# Substitutions in an antibody Fv modelled against an Actinomadura helix-turn-helix domain protein

Target, a helix-turn-helix domain protein from Actinomadura: MSDRHDPDSISGEPTDDATNELRVYTVLEVAELLGVSRDTVFALLRTGELRSIRIRERGRRVTHGQLRAYLKRREDAADSDSA

Starting Fv, numbered sequentially along each chain: VH: QVQLQQSGSELVRPGASVKLSCKASGYDFTRYQMHWVKQRPGQGLEWIGTIIPLLDVAYYDEKFKNKATLTVDTSSSTAFMQLSSLTSEDSAVYFCTRLQAGGRGPRALQYWGQGTLVTVSA VL: QAVVTQESALTTSPGETVTLTCRSSTGAVTTSKYANWVQEKPDHFFTGLIGDTNIRVPGVPARFSGSLIGHKAALTITGAQTEDESVYFCALLVGLRAVFGGGTKLTVL

A model of the two together, with the target as the first chain:
């Protein structure tokens, strides 16, 4: 569960949270959300730092949960980037 | 045409809270990071934090973790920042700015709101 | 915590080339910092000029260019014009965080 500034505290919403929980994202969508290049997203997938699933042969998708987990790990590592 | 329309100026008392809004139009609000920035007179810009609307996840600079709360309402394409326990140090102009995604151009803070003046006065 | 430092003020003349710099307290500015340049015109009118160190935002005049010079990010205005008189901010983007410089007031006389 998130820390004390949890934006997930939307209450009373019908299905939007459940819909987002099941959502998958293309590499382009992930790049847009993270504010990085597509090459950066591919590098993250290649190293396993960002997890994914495959949907048919057309491509890799990142689930909503996988993306949030990546961001949590990234936040925990953010202090080391400033050093 | 991308536009970020911020709420009007606020005159508030110390100890109160205020909630500022930034209404986005001209793009898919959920797909892009929204950043919030503080500018005090005669000083540079301070980054407050960012929110990723589709994920409903916010990150804050350490100085603002206990001052600012970032939220979104995706149905109205509006980002919000609540400032709590206001002091004179919080008197400033506050901006929202959208980060351009890397897959559709440079990673750039291209679009800015017009700013909201907050004045904290006894 | 990183501190981003810019010249406080620079003066140039129409037609001259001027370069603004952006330095980080934590080390050299590399392409992994995705240096941004943002222009503030009067009454808090902000617009982005450069992202990814050297890529112009669409619509930005070609006289604006970004680069890395001597461990700093740089904004060069080649053939400055009177309307370029503004405050210019550098921002370094690291992860999901941004760090802004103090801004450079450019005067064009």
């Amino acid at each position: 569960m998130s820390d004390r500034h949890d934006p997930d505290s939307i209450s009373g919403e019908p299905t939007d949270d459940a819909t987002n929980e099941l959502r998958v994202y293309t590499v382009l969508e992930v790049a847009e959300l993270l504010g990085v290049s597509r090459d950066t997203v591919f590098a993250l997938l290649r190293t396993g730092e960002l997890r994914s699933i495959r949907i048919r042969e057309r491509g890799r998708r990142v689930t909503h949960g996988q993306l949030r987990a990546y961001l949590k790990r990234r936040e925990d590592a953010a202090d080391s980037d400033s050093a | 045409q991308v536009q970020l329309q911020q709420s009007g100026s606020e005159l508030v008392r110390p100890g109160a809270s205020v909630k500022l809004s930034c209404k986005a139009s001209g793009y898919d609000f959920t797909r892009y990071q929204m950043h919030w920035v503080k500018q005090r007179p005669g000083q540079g810009l301070e980054w407050i934090g960012t929110i990723i609307p589709l994920l409903d996840v916010a990150y804050y600079d350490e100085k603002f973790k206990n001052k600012a709360t970032l939220t979104v309402d995706t149905s109205s394409s509006t980002a919000f920042m609540q400032l709590s326990s206001l002091t004179s140090e919080d008197s400033a102009v506050y901006f929202c700015t959208r980060l351009q995604a890397g897959g559709r151009g440079p990673r750039a803070l291209q679009y800015w709101g017009q700013g909201t003046l907050v004045t904290v006065s006894a | 915590q990183a501190v981003v430092t810019q010249e406080s003020a620079l003066t140039t003349s129409p037609g001259e080339t001027v370069t603004l710099t952006c330095r980080s307290s934590t080390g050299a500015v590399t392409t992994s910092k995705y240096a941004n340049w943002v222009q503030e015109k009067p009454d808090h009118f902000f617009t982005g000029l450069i992202g990814d160190t050297n890529i112009r935002v669409p619509g930005v005049p070609a006289r604006f260019s970004g680069s890395l010079i001597g461990h700093k990010a740089a904004l060069t205005i080649t053939g400055a014009q009177t309307e370029d008189e503004s405050v210019y901010f550098c921002a370094l983007l690291v992860g999901l965080r941004a760090v802004f410089g103090g801004g450079t007031k450019l005067t064009v006389l």

Nothing was measured experimentally; all structures and binding effects are computational predictions.

1. In comparison to the starting design, the mutant carrying light-chain Arg97Phe showed essentially no change in predicted affinity. The CDR-L3 arginine had only grazed target Ala78, and phenylalanine made no stable contact, so there was apparently little to lose. The pose shifted, adding hydrogen bonds from heavy-chain Tyr32 and the Gly102 backbone to target Glu32 and Arg38, respectively. The starting design remained the current lead.

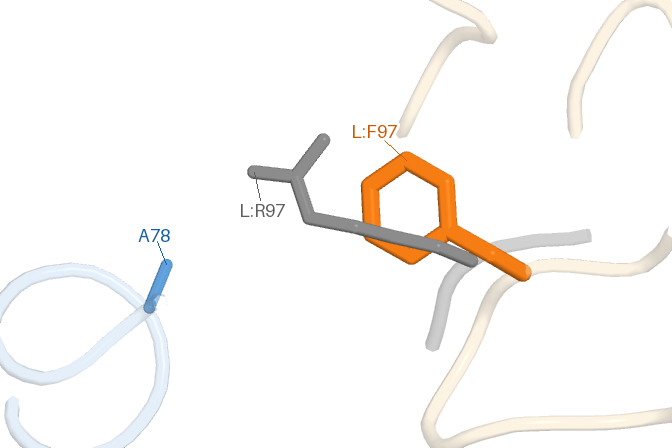
Light-chain Arg97Phe with target Ala78, showing the old side chain in gray, the new one in orange and target residues in blue. In every panel, a dashed line is a polar contact in that particular model; the description keeps to bonds found in a majority of the models.

2. With heavy-chain Ala101Gln included, the binder was predicted to outbind the current lead. This CDR-H3 alanine had scarcely reached target Ala31 and Glu32, whereas the longer, polar glutamine packed against Glu32, a plausible source of the gain. In the altered pose, the heavy-chain Asp56 backbone hydrogen-bonded to target Arg68, and heavy-chain Arg107 to the target Val36 backbone. This mutant became the current lead.

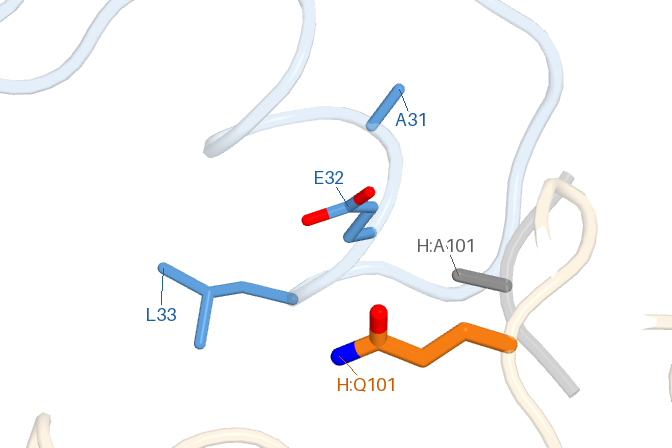
Heavy-chain Ala101Gln with target Ala31, Glu32 and Leu33.

3. Benchmarked against the current lead, the light-chain Arg97Leu mutant ranked lower for predicted binding. Arg97 now formed a salt bridge with target Asp79, and leucine offered no lasting contact in its place. That bridge had been absent when phenylalanine was tolerated, which may explain the different outcomes. Heavy-chain Leu55 also slipped off target Tyr25 as the pose moved. Arginine was retained.

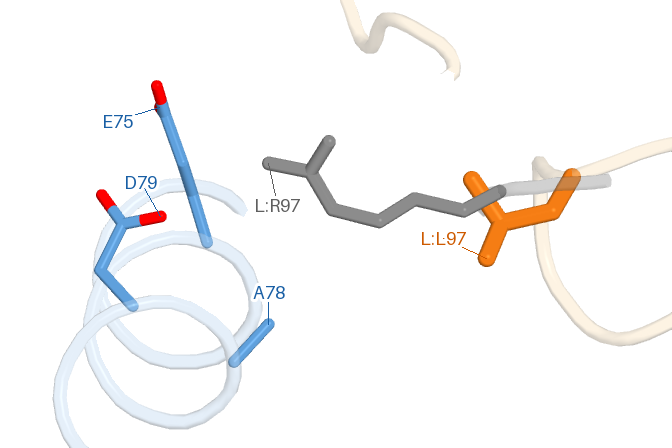
Light-chain Arg97Leu with target Glu75, Ala78 and Asp79.

4. Light-chain Gly95Gln greatly improved predicted binding. Glycine had made no consistent contact from this CDR-L3 position, while glutamine packed against target Val36 and Tyr70 and hydrogen-bonded to Tyr70 and Arg74. A polar side chain here probably engaged helix surface that had gone unused. The accompanying shift brought light-chain Tyr34 onto target Val36 and took heavy-chain Leu54 off target Leu33. The substitution was carried forward.

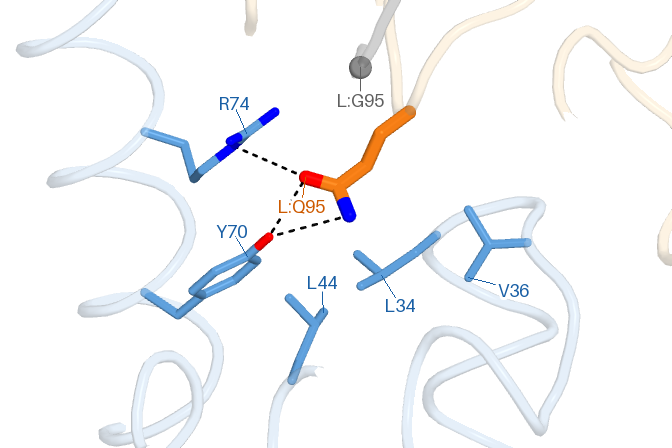
Light-chain Gly95Gln with target Val36, Tyr70 and Arg74.

5. Relative to the current lead, the binder carrying heavy-chain Leu55Glu showed a large loss of predicted affinity. From CDR-H2, leucine had rested against target Tyr25 and Leu67, its backbone hydrogen-bonded to Arg68. The mutant could not be placed reliably on the target, so its contacts were unknown, but burying a carboxylate against this hydrophobic patch was likely to be costly. Leucine was kept.

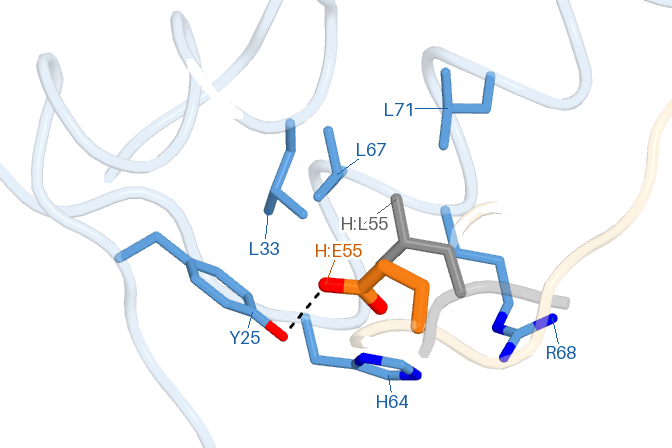
Heavy-chain Leu55Glu with target Tyr25, Leu67 and Arg68.

6. When light-chain Leu96Tyr was included, the binder was expected to underperform the current lead. Tyrosine preserved this CDR-L3 leucine's packing on target Leu71 and added packing and hydrogen bonds with Arg74 and Glu75. However, the pose changed, and despite some gains elsewhere, heavy-chain Ile52 left target Leu33 and heavy-chain Val57 left target Arg68 and Leu71. The larger ring may have won local contacts at the expense of CDR-H2, and it was not adopted.

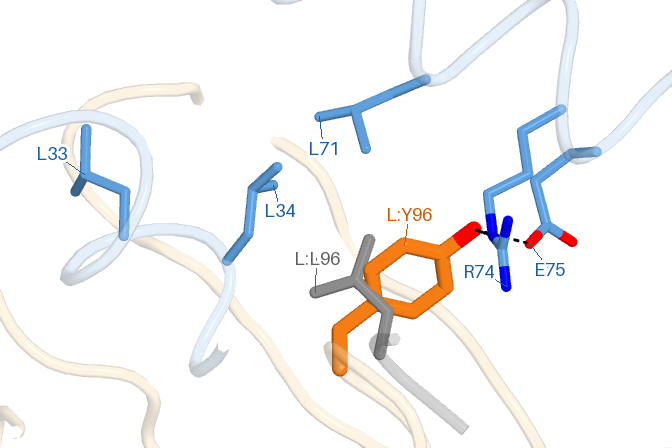
Light-chain Leu96Tyr with target Leu71, Arg74 and Glu75.

7. Set against the current lead, the heavy-chain Val57Glu mutant ranked far lower for predicted binding. This CDR-H2 valine had packed against target Arg68 and Leu71. Although glutamate might in principle have paired with the arginine, no trustworthy pose emerged. The position seemed to need nonpolar contact with Leu71 and the aliphatic part of Arg68, and valine stayed.

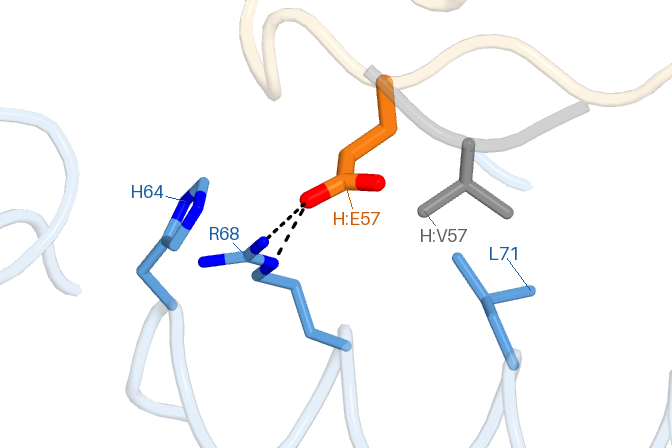
Heavy-chain Val57Glu with target His64, Arg68 and Leu71.

8. Light-chain Leu96Ala weakened predicted binding. Alanine gave up the packing on target Leu71 and only brushed Leu34. As the binder resettled, heavy-chain Ile52 again left target Leu33, and heavy-chain Lys65 lost a salt bridge with target Asp79. With both a larger and a smaller side chain faring worse, leucine's intermediate size appeared to suit the site, and it was retained.

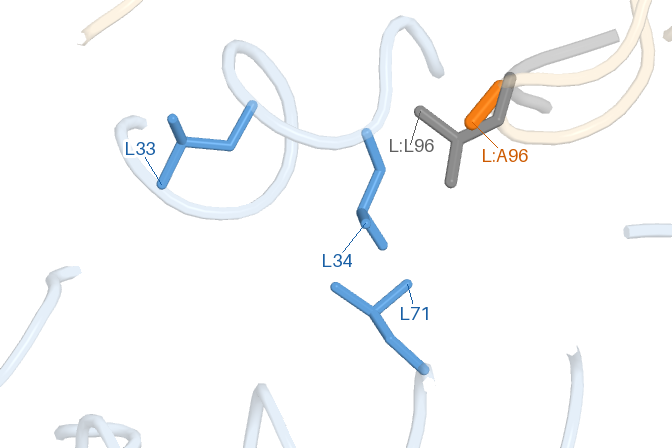
Light-chain Leu96Ala with target Leu33, Leu34 and Leu71.

9. Compared with the current lead, the binder carrying light-chain Gln95Thr showed about the same predicted affinity. Threonine lacked glutamine's contacts with target Val36 and Tyr70, but kept a hydrogen bond to Arg74 and packed against it. Engaging Arg74, as both polar residues did and glycine had not, may therefore have mattered more than length. Glutamine remained in place.

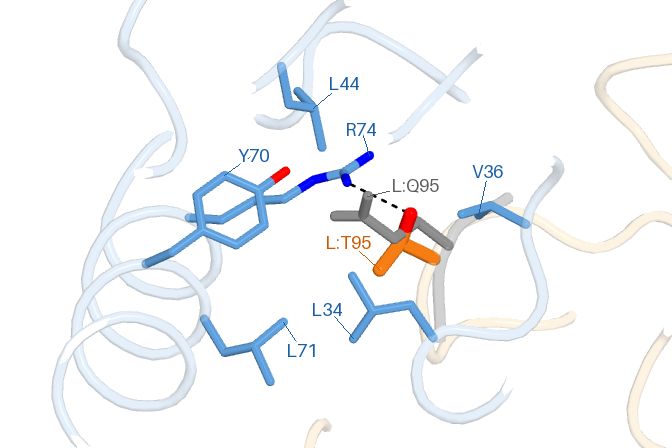
Light-chain Gln95Thr with target Val36, Tyr70 and Arg74.

10. With heavy-chain Gln33Val present, the binder was predicted to fall far short of the current lead. The CDR-H1 glutamine had hydrogen-bonded to the backbone of target Leu33 and Leu34, at the end of a helix. Valine's side chain cannot form such bonds, and the mutant yielded no dependable pose, suggesting that they anchored the complex. Glutamine was kept.

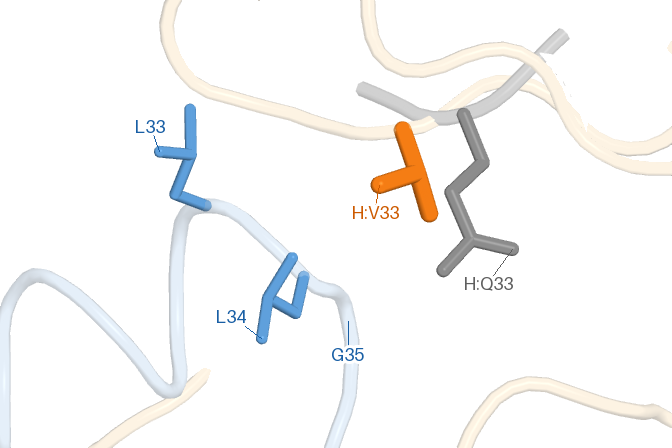
Heavy-chain Gln33Val with target Leu33, Leu34 and Gly35.

11. Benchmarked against the current lead, the heavy-chain Leu55Phe/Asp56Ser mutant ranked lower for predicted binding. Phenylalanine packed against target His64, Leu67, Arg68 and Leu71 but lost Tyr25, and neither new residue kept its predecessor's backbone hydrogen bond to Arg68. In the shifted pose, heavy-chain Arg31 exchanged its salt bridge to target Glu29 for one to Glu32. The bulkier ring may have displaced CDR-H2, although the effects of the two substitutions could not be separated. Neither was retained.

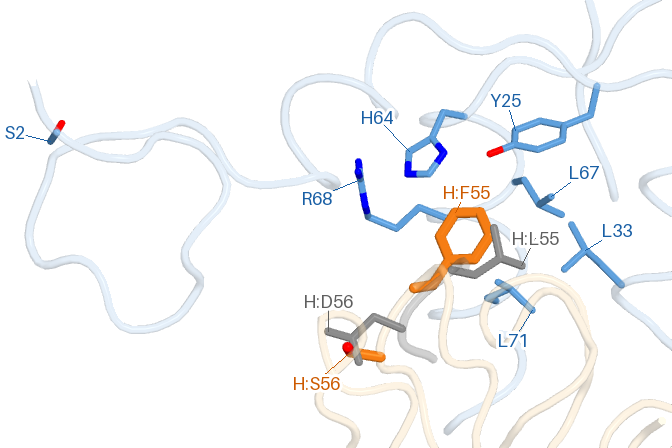
Heavy-chain Leu55Phe/Asp56Ser with target Tyr25, His64, Leu67, Arg68 and Leu71.

12. Heavy-chain Tyr59Arg/light-chain Val94Asp improved predicted binding. In CDR-H2, arginine preserved tyrosine's packing on target Leu71 and Glu75 and its hydrogen bond to the Leu71 backbone, while adding a salt bridge with Glu75. In CDR-L3, where valine had made no persistent contact, aspartate formed a salt bridge with target Arg74. Complementing these adjacent, opposite charges probably helped, even though the new pose took light-chain Leu96 off target Leu71. Neither substitution could be credited alone, and both entered the current lead.

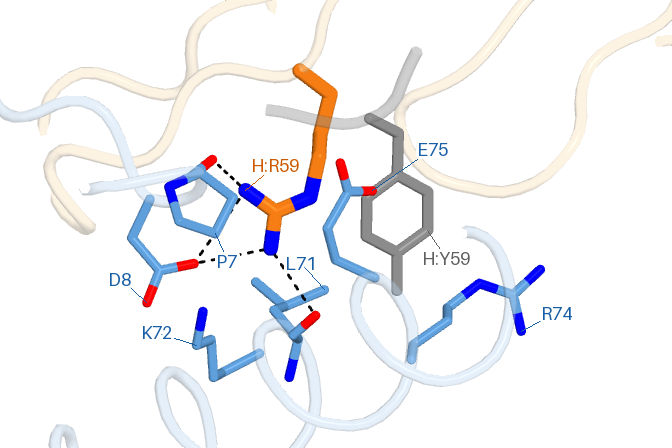
Heavy-chain Tyr59Arg with target Leu71, Lys72, Arg74 and Glu75.

13. In comparison to the current lead, the binder carrying heavy-chain Ile51Tyr showed no appreciable change in predicted affinity. Neither residue held a contact with the target from this CDR-H2 position, which presumably explained the tolerance. The heavy-chain Leu54 backbone gained a hydrogen bond to target Asn20, and light-chain Leu96 returned to target Leu71, without evident benefit. Isoleucine stayed.

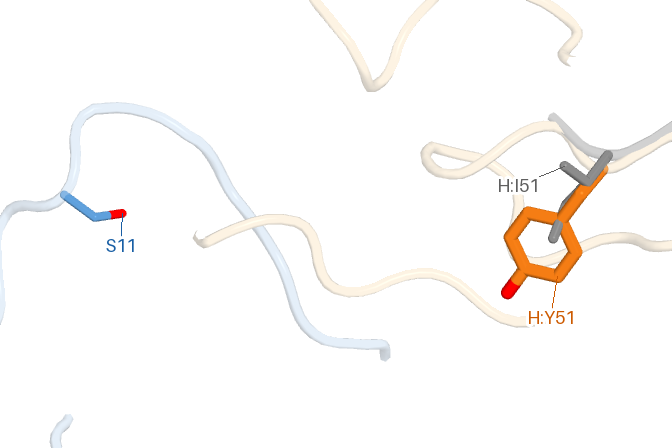
Heavy-chain Ile51Tyr with target Ser11.

14. With heavy-chain Gln101His included, the binder was expected to track the current lead closely. Histidine packed against target Glu32 as glutamine had, so the site seemed to accept either polar side chain, both having more reach than alanine. The bond between the heavy-chain Leu54 backbone and target Asn20 appeared here too. The current lead was unchanged.

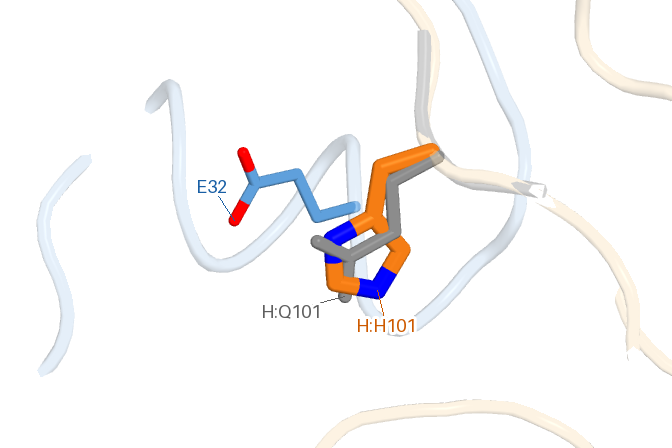
Heavy-chain Gln101His with target Glu32.

15. Set against the current lead, the heavy-chain Arg31Asn/Leu99Thr mutant ranked far lower for predicted binding. In CDR-H1, Arg31 had formed a salt bridge with target Glu29, despite lying near the like-charged target Arg23; in CDR-H3, Leu99 had only skimmed target Gly35. Neither replacement made a stable contact. The pose moved, and heavy-chain Gln33 lost its bond to the target Leu34 backbone, while heavy-chain Leu54 and Leu55 left target Arg23 and Tyr25, respectively. Loss of the salt bridge was a plausible cause, but Leu99Thr could also have contributed. Both substitutions were discarded.

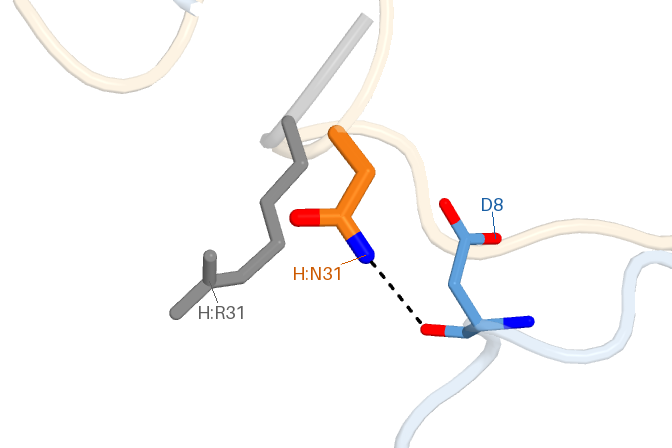
Heavy-chain Arg31Asn with target Asp8, the previous binder being superimposed on the new pose.

The best design overall was mutant 12, which combined heavy-chain Ala101Gln/Tyr59Arg with light-chain Val94Asp/Gly95Gln. It was predicted to bind far better than the starting design, and its interface was modelled with confidence.

Final Fv: VH: QVQLQQSGSELVRPGASVKLSCKASGYDFTRYQMHWVKQRPGQGLEWIGTIIPLLDVARYDEKFKNKATLTVDTSSSTAFMQLSSLTSEDSAVYFCTRLQQGGRGPRALQYWGQGTLVTVSA VL: QAVVTQESALTTSPGETVTLTCRSSTGAVTTSKYANWVQEKPDHFFTGLIGDTNIRVPGVPARFSGSLIGHKAALTITGAQTEDESVYFCALLDQLRAVFGGGTKLTVL

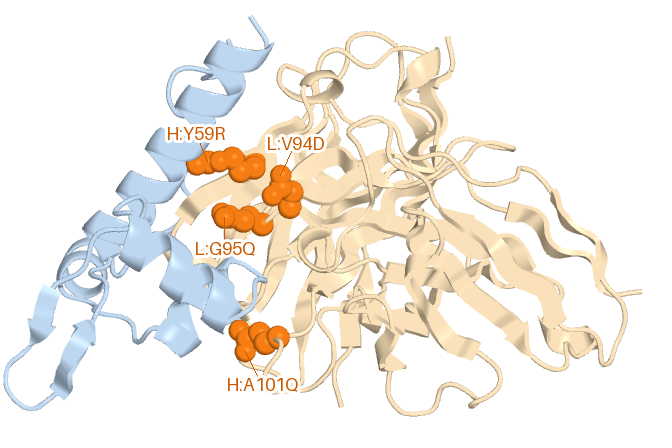
The final complex, with the target in pale blue, the binder in pale orange and side chains that differ from the start as orange spheres.

Taken together, the predictions favored a hydrophobic center held in place by polar contacts. Heavy-chain Ile52, Leu54, Leu55 and Val57 provided aliphatic packing across target Tyr25, Leu33, Leu67 and Leu71. Heavy-chain Gln33 supplied hydrogen bonds to the backbone of target Leu33 and Leu34, while heavy-chain Arg107 and light-chain Tyr34 engaged the loop that followed. The models also favored glutamine or histidine at heavy-chain 101, against target Glu32, and glutamine or threonine at light-chain 95, against target Arg74.

Complementary charges were favored around this center. Heavy-chain Arg59 and light-chain Asp94, tested only together, paired with target Glu75 and Arg74, respectively. Heavy-chain Arg31 paired with target Glu29, and light-chain Arg97 with target Asp79 or, in the final design, Glu75.

The predictions argued against glutamate at heavy-chain 55 or 57, removal of the Gln33 amide, a much larger or smaller residue at light-chain 96, and loss of an established arginine salt bridge. Extra contacts at one position did not ensure better predicted binding when the CDR-H2 packing was disturbed.